Substitutions in a minibinder against a bacterial acyltransferase

A tryptophan, the first of an adjacent pair, sits in a loop beside a leucine-rich strand of the target, an acyltransferase from Gammaproteobacteria. The binder is a 69-residue minibinder with a helix and three strands. All structures here are modeled and all binding outcomes are predicted from them, with nothing measured.

Target sequence: MRLRCRWWGVSTGTGHRYFGLLLLRRHPSAVIQIGQNAVFRSSPSSNTIGLNRRCFLSADGGAELIIGDDCGFSATVISAGYSIRIGDRVMCGANVTITDSDRHPLAAAARHAGQPGVSAAVIIEDDVWLGMNVLVLKGVTIGKGAVVAANSVVSQNIPSYSLAAGVPARALPGTEVTP

Starting binder sequence: GLEELIEEMEEALRELADENKDDDEDYFYVFAAEEDEDDEYRYIIEIAARWTKDEGFRVLEIEIEKIRR

Backbone model:
């Protein structure tokens, strides 16, 4: 199996499936790496939940976006401004968004001055399942095997093999997800 | 079919050109899709393009891979 990419600076494996159009955007100084056997679902007919956007993976200047093997993405948007690392066998439900950066600083004066927002690495470990419409924000680690319920906002770390939900998402007491 | 898919990819490229027309940043884009209507084969189509303010989108490469089902 080849690990070399013909995508003009995107390193990718083989065996991918594309249902609808995948868009990748890379700054010349950024790194995007994708493993093998990814499934990208962008078309409305490829998911019974209904898809309202394309899968879109982007990495800005100096950033890295690293995705392992056997991942599935449905209308998923991943915007790396610093570092996003996704392991193997990660499943993203419809309309999941993953970002490691604020587009703008919190203070209004800083926004008007054009100052950049804060970035912090995102790590999503192997076997994680993100439910539909989950939003993953900067600076979190979602532990191996965790399940995040639909419509949750992940703004803090999620323990491995836990079921998490809410805004902000947090592990539900007395639950453990069997591997 | 394949011709229709390529037209969709070209239209998506044109839409992005409209969105980026005032953008100064130099980006590489990859458009990837699969045509799966043939009984014996599926096709993976990849279009690599570069955006610059001076030239807009410039197609760098079109790759078509034919894969037996």
């Amino acid at each position: 199996m080849r690990l070399r990419c013909r995508w003009w600076g995107v390193s990718t494996g083989t065996g991918h499936r594309y249902f609808g159009l995948l868009l990748l955007r890379r700054h010349p100084s950024a790194v995007i790496q994708i493993g093998q056997n990814a499934v990208f679902r962008s078309s409305p007919s490829s998911n019974t939940i209904g898809l309202n956007r394309r899968c879109f993976l982007s990495a800005d200047g100096g950033a890295e976006l690293i995705i392992g093997d056997d991942c599935g993405f449905s209308a998923t948007v991943i915007s790396a401004g610093y570092s996003i690392r996704i392991g193997d066998r990660v499943m993203c439900g419809a309309n999941v968004t993953i970002t490691d950066s604020d587009r703008h600083p919190l203070a209004a004066a800083a926004r008007h001055a054009g100052q950049p927002g804060v970035s912090a690495a995102v790590i999503i470990e192997d076997d994680v399942w993100l439910g539909m419409n989950v939003l993953v924000l900067k600076g979190v680690t979602i532990g191996k095997g965790a399940v995040v319920a639909a419509n949750s906002v992940v703004s803090q770390n999620i323990p491995s093999y836990s079921l998490a939900a809410g805004v902000p998402a947090r592990a539900l007491p007395g639950t453990e997800v069997t591997p | 079919g394949l011709e229709e898919l390529i037209e969709e990819m070209e239209e998506a490229l044109r839409e992005l050109a409209d969105e980026n027309k005032d953008d100064d940043e130099d980006y590489f884009y990859v458009f990837a899709a699969e045509e799966d209507e043939d009984d014996e084969y599926r096709y993976i189509i990849e279009i690599a393009a570069r955006w610059t303010k001076d030239e807009g989108f410039r197609v760098l490469e079109i790759e078509i891979e034919k894969i037996r089902r």

Every substitution is in the binder. Each mutant is made from, and compared with, the current lead, which at first is the starting design.

1. Binder Y29, in the first strand, rests against target R25. Is Y29L predicted to bind more strongly than the current lead? Prediction: no, binding weakens. The leucine touches target L23 and R25, while binder D23 gains a salt bridge to R25 and binder E61 loses one to target R6. An aromatic face may suit the long arginine side chain better.

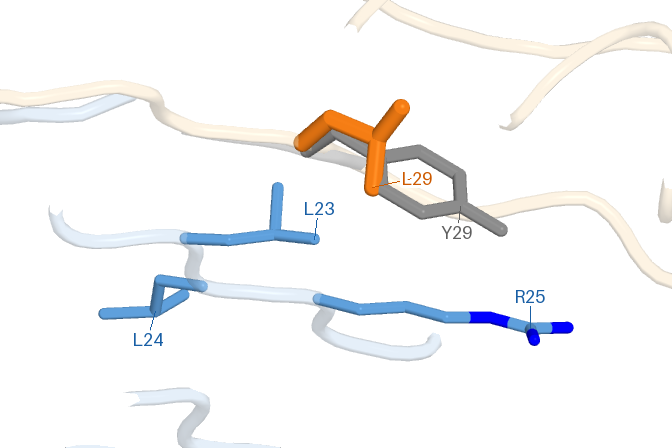
Y29L near target L23, L24 and R25, with the old side chain gray, the new one orange and target residues blue. Here and below, any dashes link polar atoms that lie close in one sampled model; a bond that most other predictions lack is treated as absent in the text.

2. Binder A12, in the helix, grazes target L21 and R54. Binder A32, in the first strand, contacts target W7, Y18 and L22, with a backbone hydrogen bond to L22. Is A12M+A32L predicted to be the better binder? Prediction: no, comparable. M12 fits more closely against its neighbors and L32 keeps Y18 and L22, but binder positions 30, 32 and 46 lose contact with target W7. Gains and losses may cancel.

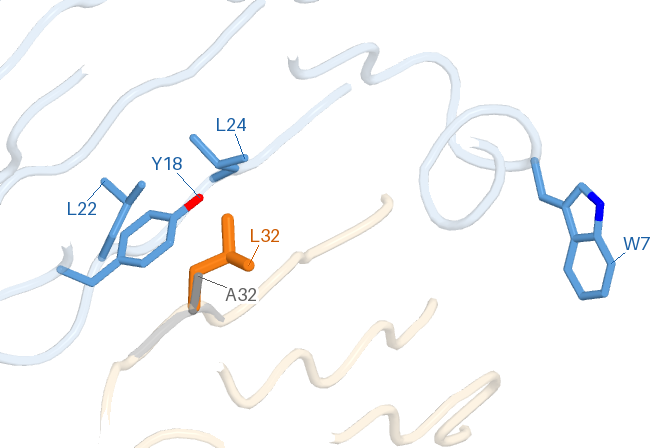
A32L with target W7, Y18, L22 and L24.

3. Binder V30 lies against target W7 and forms a backbone hydrogen bond with target L24, while binder A12 makes only light contact. Should A12P+V30G be considered a predicted gain-of-binding mutant? Prediction: no, it loses binding. The backbone bond survives, but glycine offers W7 no side chain. Proline can also disrupt a helix and glycine loosen a strand, so either could be responsible.

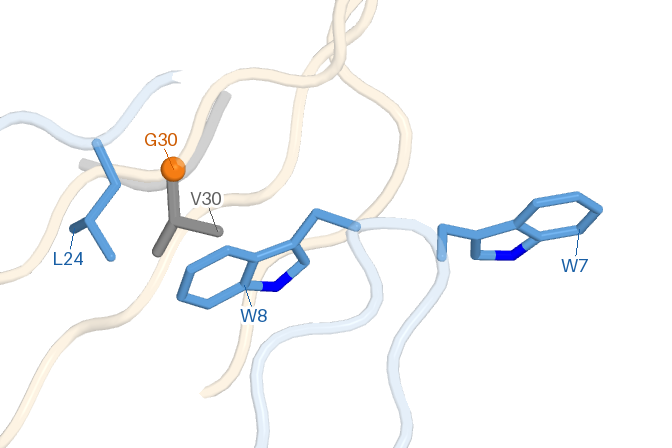
V30G with target W7, W8 and L24.

4. Binder F31, in the first strand, sits against target L21 and L23. What does F31L do to predicted affinity? Prediction: it raises it, and this mutant becomes the current lead. L31 touches the same leucines, and binder E61 loses its salt bridge to target R6. The contacts do not explain the gain, though a smaller side chain may fit more easily here.

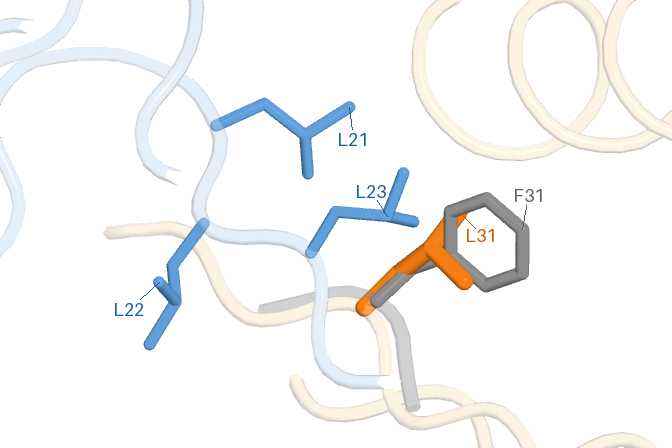
F31L with target L21, L22 and L23.

5. In the current lead, binder E46, in the second strand, only brushes target Y18. Is E46R expected to bind more strongly? Prediction: no, binding is about the same, so the lead stays. The arginine also just brushes Y18. Reversing the charge seems to matter little where the side chain is so lightly engaged.

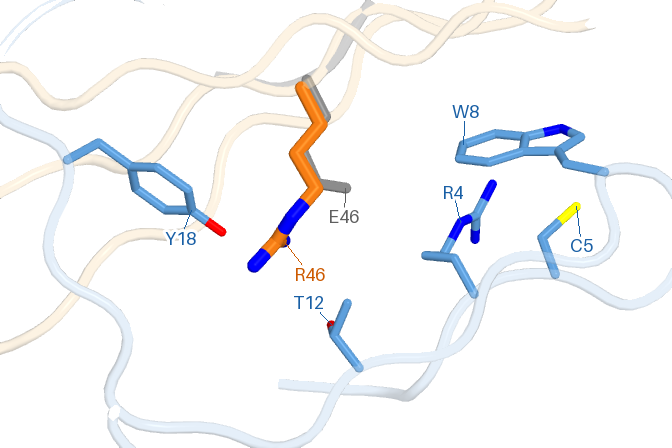
E46R with target R4, C5, W8, T12 and Y18.

6. Binder E19, in the helix, grazes target L51. Binder E25, in a loop, hydrogen-bonds to target H27, and binder E65, in the third strand, forms a salt bridge with target R2. Is E19A+E25F+E65W the better binder in the model? Prediction: no, far worse. None of the new residues holds a steady target contact. Losing polar links and negative charge against an arginine-rich surface may be the cause, but the blame cannot be divided.

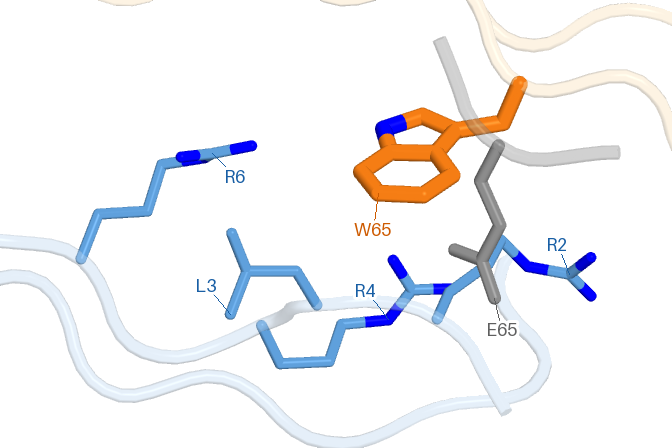
E65W with target R2, L3, R4 and R6.

7. Binder E65 pairs with target R2. Should E65A alone count as a predicted gain in binding? Prediction: no, it is neutral. The salt bridge disappears and the alanine just reaches target M1. That bridge appears dispensable, so its loss alone is unlikely to explain mutant 6.

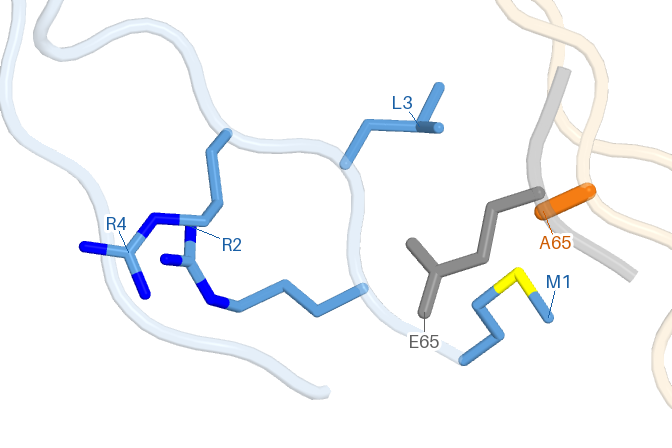
E65A with target M1, R2, L3 and R4.

8. Binder E34, in the first strand, lies against target R17 and Y18, forming a salt bridge with R17 and a hydrogen bond to the Y18 backbone. What does E34L do to computed affinity? Prediction: it lowers it. Leucine keeps only the packing against Y18, and binder D36 also loses its bridge to R17. This spot probably needs the carboxylate, whose bonds a hydrocarbon cannot replace.

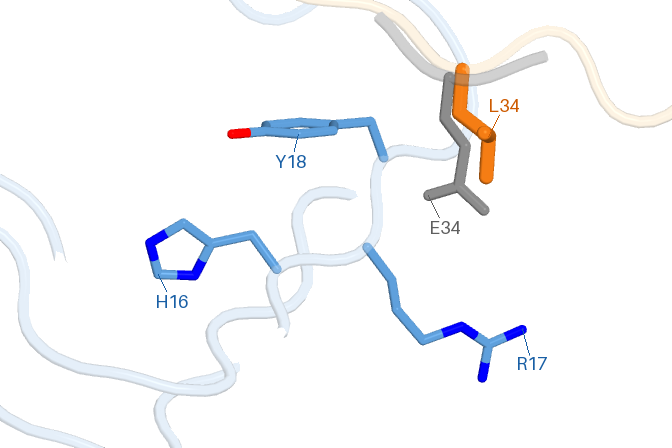
E34L with target H16, R17 and Y18.

9. Binder E19 makes glancing contact with target L51. Is E19D predicted to strengthen binding over the current lead? Prediction: no, it roughly matches the lead. The shorter aspartate keeps the charge but has no stable target contact, and binder L16 loses touch with target L23. Neither contact seems to contribute much.

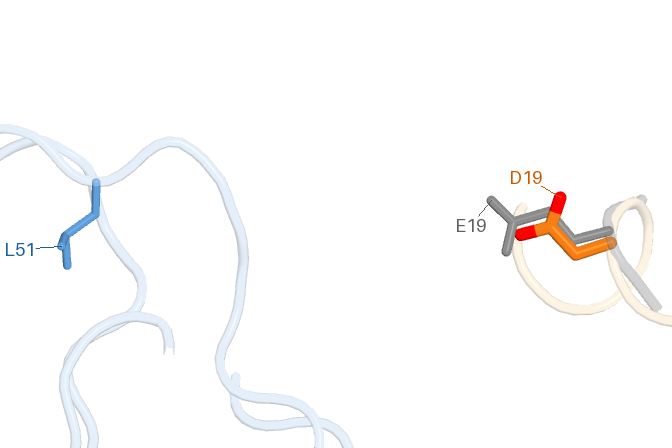
E19D with target L51.

10. Binder F28, in the first strand, rests on target P28 and forms a backbone hydrogen bond with target R26. Binder R42, in the second strand, lies against the like-charged target R17, and binder L60, in the third, skims target W8. Is F28I+R42M+L60M predicted to be the better binder? Prediction: no, worse. I28 keeps the old contacts and adds W8, but M42 hardly reaches R17 and M60 leaves the interface. Binder D36 again loses its bridge to R17, which may outweigh any relief from repulsion, though no substitution is isolated.

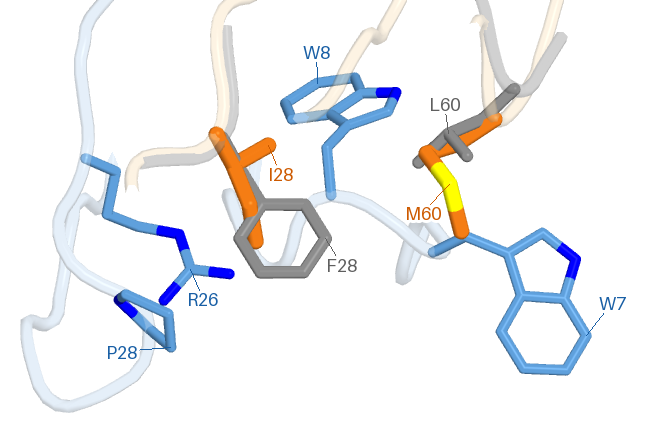
F28I+L60M with target W7, W8, R26 and P28.

11. Binder A12 sits loosely by target L21 and R54, and binder E46 by target Y18. Should A12W+E46Y be considered a gain-of-binding mutant in the model? Prediction: no, binding is neutral. W12 settles against target L21, L23 and R54, while Y46 packs against Y18 and hydrogen-bonds to it. The contacts leave the lack of benefit unexplained.

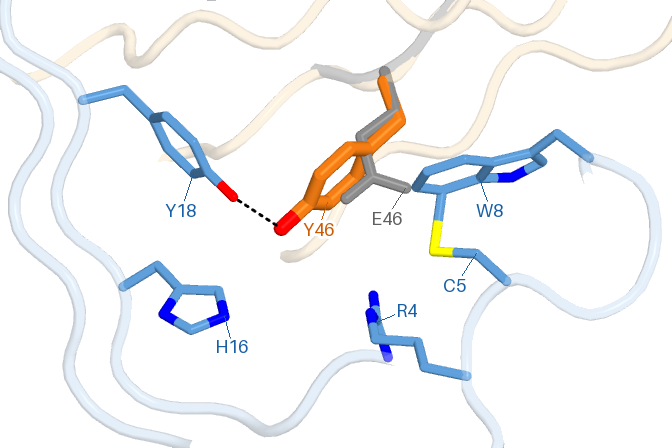
E46Y with target R4, C5, W8, H16 and Y18.

12. Binder M9, in the helix, contacts target L21, and binder I44, in the second strand, contacts target Y18. What does M9W+I44A do to predicted affinity? Prediction: it lowers it. W9 finds no steady partner, A44 scarcely reaches Y18, and the bridge from binder D36 to target R17 goes. Binder E8 picks up target L21 and R54, but this apparently cannot replace the hydrophobic packing lost at the substituted positions.

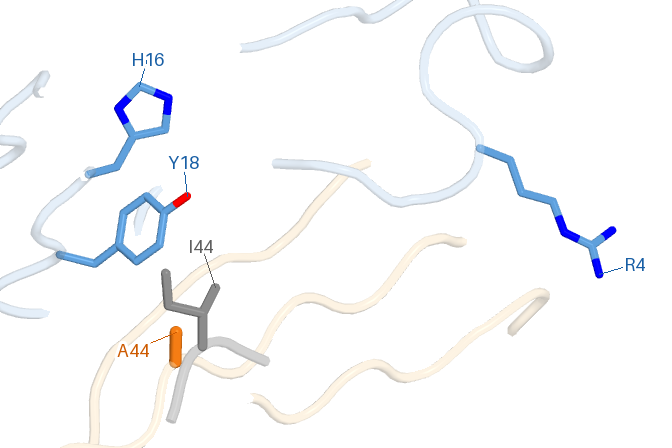
I44A with target R4, H16 and Y18.

13. In the second strand, binder E46 brushes target Y18 and binder A48 touches target W8. Is E46I+A48D expected to bind more strongly than the current lead? Prediction: no, about equally. I46 now lies against target W7, and D48 against both tryptophans. The cost of placing a charge beside these rings may offset the added packing, or both positions may simply be tolerant.

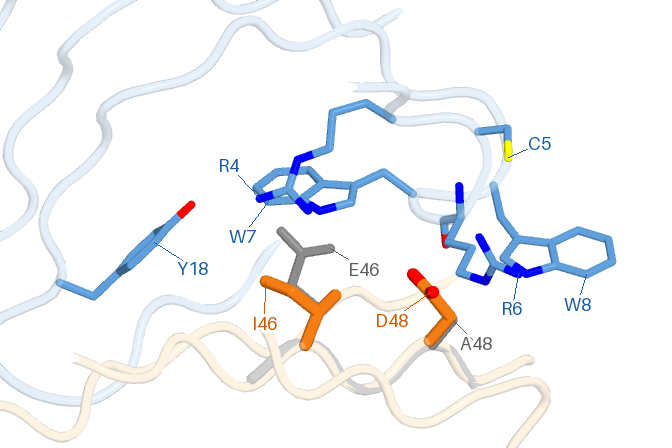
E46I+A48D with target R4, C5, R6, W7, W8 and Y18.

14. Binder A32 contacts target Y18 and L22 and bonds to the L22 backbone, while binder E46 is at the fringe of Y18. Is A32I+E46R predicted to be the better binder? Prediction: yes, and it becomes the current lead. I32 keeps the old contacts and adds target L24, R46 rests on target W7, and binder E61 gains a hydrogen bond to target W8. Since E46R alone is neutral, A32I probably makes the difference. Its branched shape suits a strand and reaches L24, which the leucine of mutant 2 does not pack against.

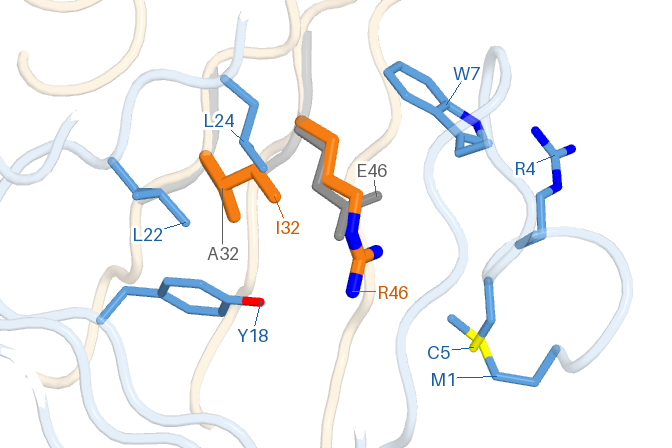
A32I+E46R with target M1, R4, C5, W7, Y18, L22 and L24.

15. Binder I32 nestles among target Y18, L22 and L24, binder E34 bonds to target R17 and Y18, and binder R46 rests on target W7. Should I32W+E34W+R46F be considered a predicted gain in binding? Prediction: no, it loses heavily. The binder shifts, putting W32 on target L21 and L23, W34 on L21, and F46 on target M1 and Y18. The backbone bond to L22 and the salt bridges to R17 vanish. Together the rings are probably too bulky for the original fit.

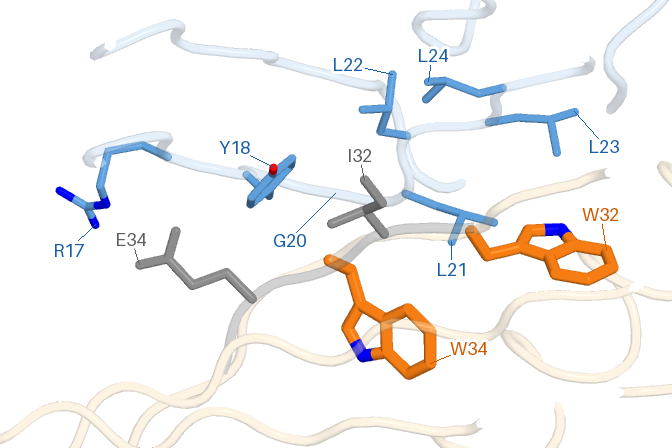
I32W+E34W with target R17, Y18 and G20 through L24.

16. Binder A33, in the first strand, lightly touches target Y18, G20 and L21. What does A33T do to modeled affinity? Prediction: it lowers it sharply. The binder moves, and T33 lies against Y18 and forms a backbone hydrogen bond with target L22, while binder Y29 bonds to the backbone of target R26. Those partners belong to binder positions 32 and 28 in the lead, so the strand pairing appears to slip by one residue. Threonine may be too large here.

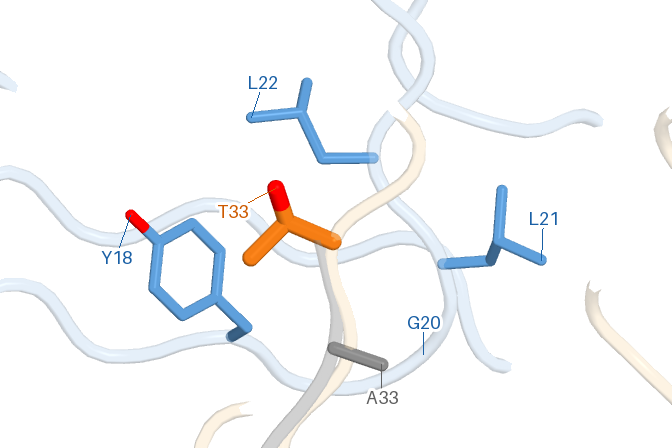
A33T with target Y18, G20, L21 and L22.

17. Binder V30 contacts target W7 and L24, binder L31 contacts target L21 and L23, and binder E61, in the third strand, touches both target tryptophans and hydrogen-bonds to W8. Is V30Y+L31A+E61D predicted to bind more strongly than the current lead? Prediction: yes, and it becomes the lead. Y30 keeps the backbone bond to L24, spreads across target W7, W8, V10, L24 and R26, and hydrogen-bonds to R26. A31 only skims target L22 and L23, and D61 retains the bond to W8. The tyrosine's broad contact is a plausible cause, but none of these substitutions is tested alone.

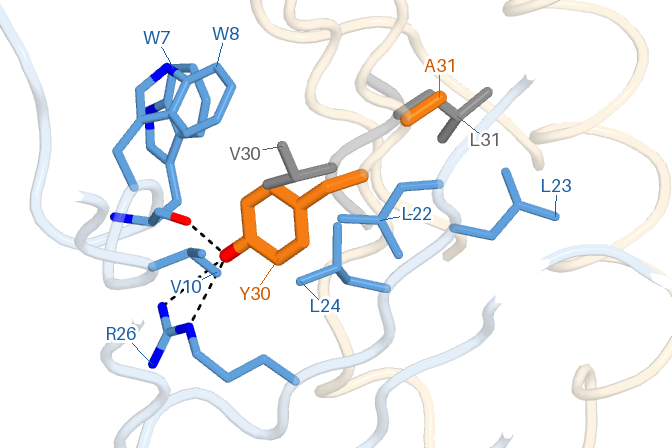
V30Y+L31A with target W7, W8, V10, L22, L23, L24 and R26.

The best design overall is mutant 17, which carries V30Y+F31A+A32I+E46R+E61D relative to the start. It is predicted to bind far better than the starting design, and its modeled interface is confident.

Final binder sequence: GLEELIEEMEEALRELADENKDDDEDYFYYAIAEEDEDDEYRYIIRIAARWTKDEGFRVLDIEIEKIRR

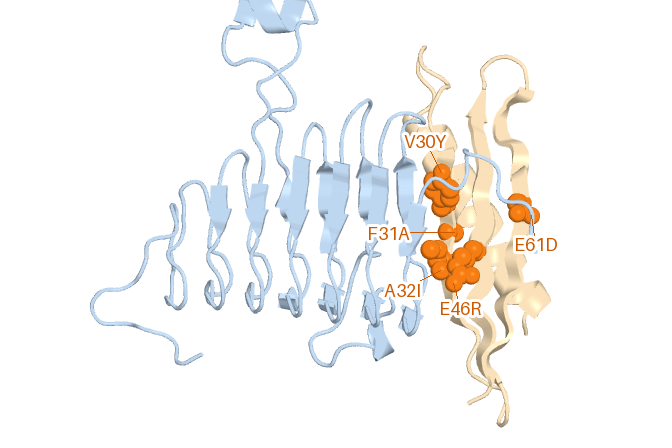
The final complex, with the target pale blue, the binder pale orange and side chains that differ from the start as orange spheres.

The predictions favor a binder whose first strand pairs with the target, with backbone hydrogen bonds from binder positions 28, 30 and 32 to target R26, L24 and L22. On that strand they favor tyrosine at 29 against target R25, and isoleucine at 32 among target Y18, L22 and L24. Tyrosine at 30 covers the target's tryptophan pair, although its support comes from a combined mutant. Position 31 does well with something smaller than phenylalanine, and position 33 with alanine.

The predictions also favor acidic side chains at binder 34 and 36 facing target R17, and probably hydrophobic ones at binder 9 and 44 against target L21 and Y18. Binder positions 12 and 46 accept varied side chains, and the salt bridge from 65 appears optional. They argue against removing the carboxylate at 34, placing threonine at 33, crowding 32 and 34 with tryptophans, combining helix proline with strand glycine, and trading several polar contacts for hydrophobic residues at once.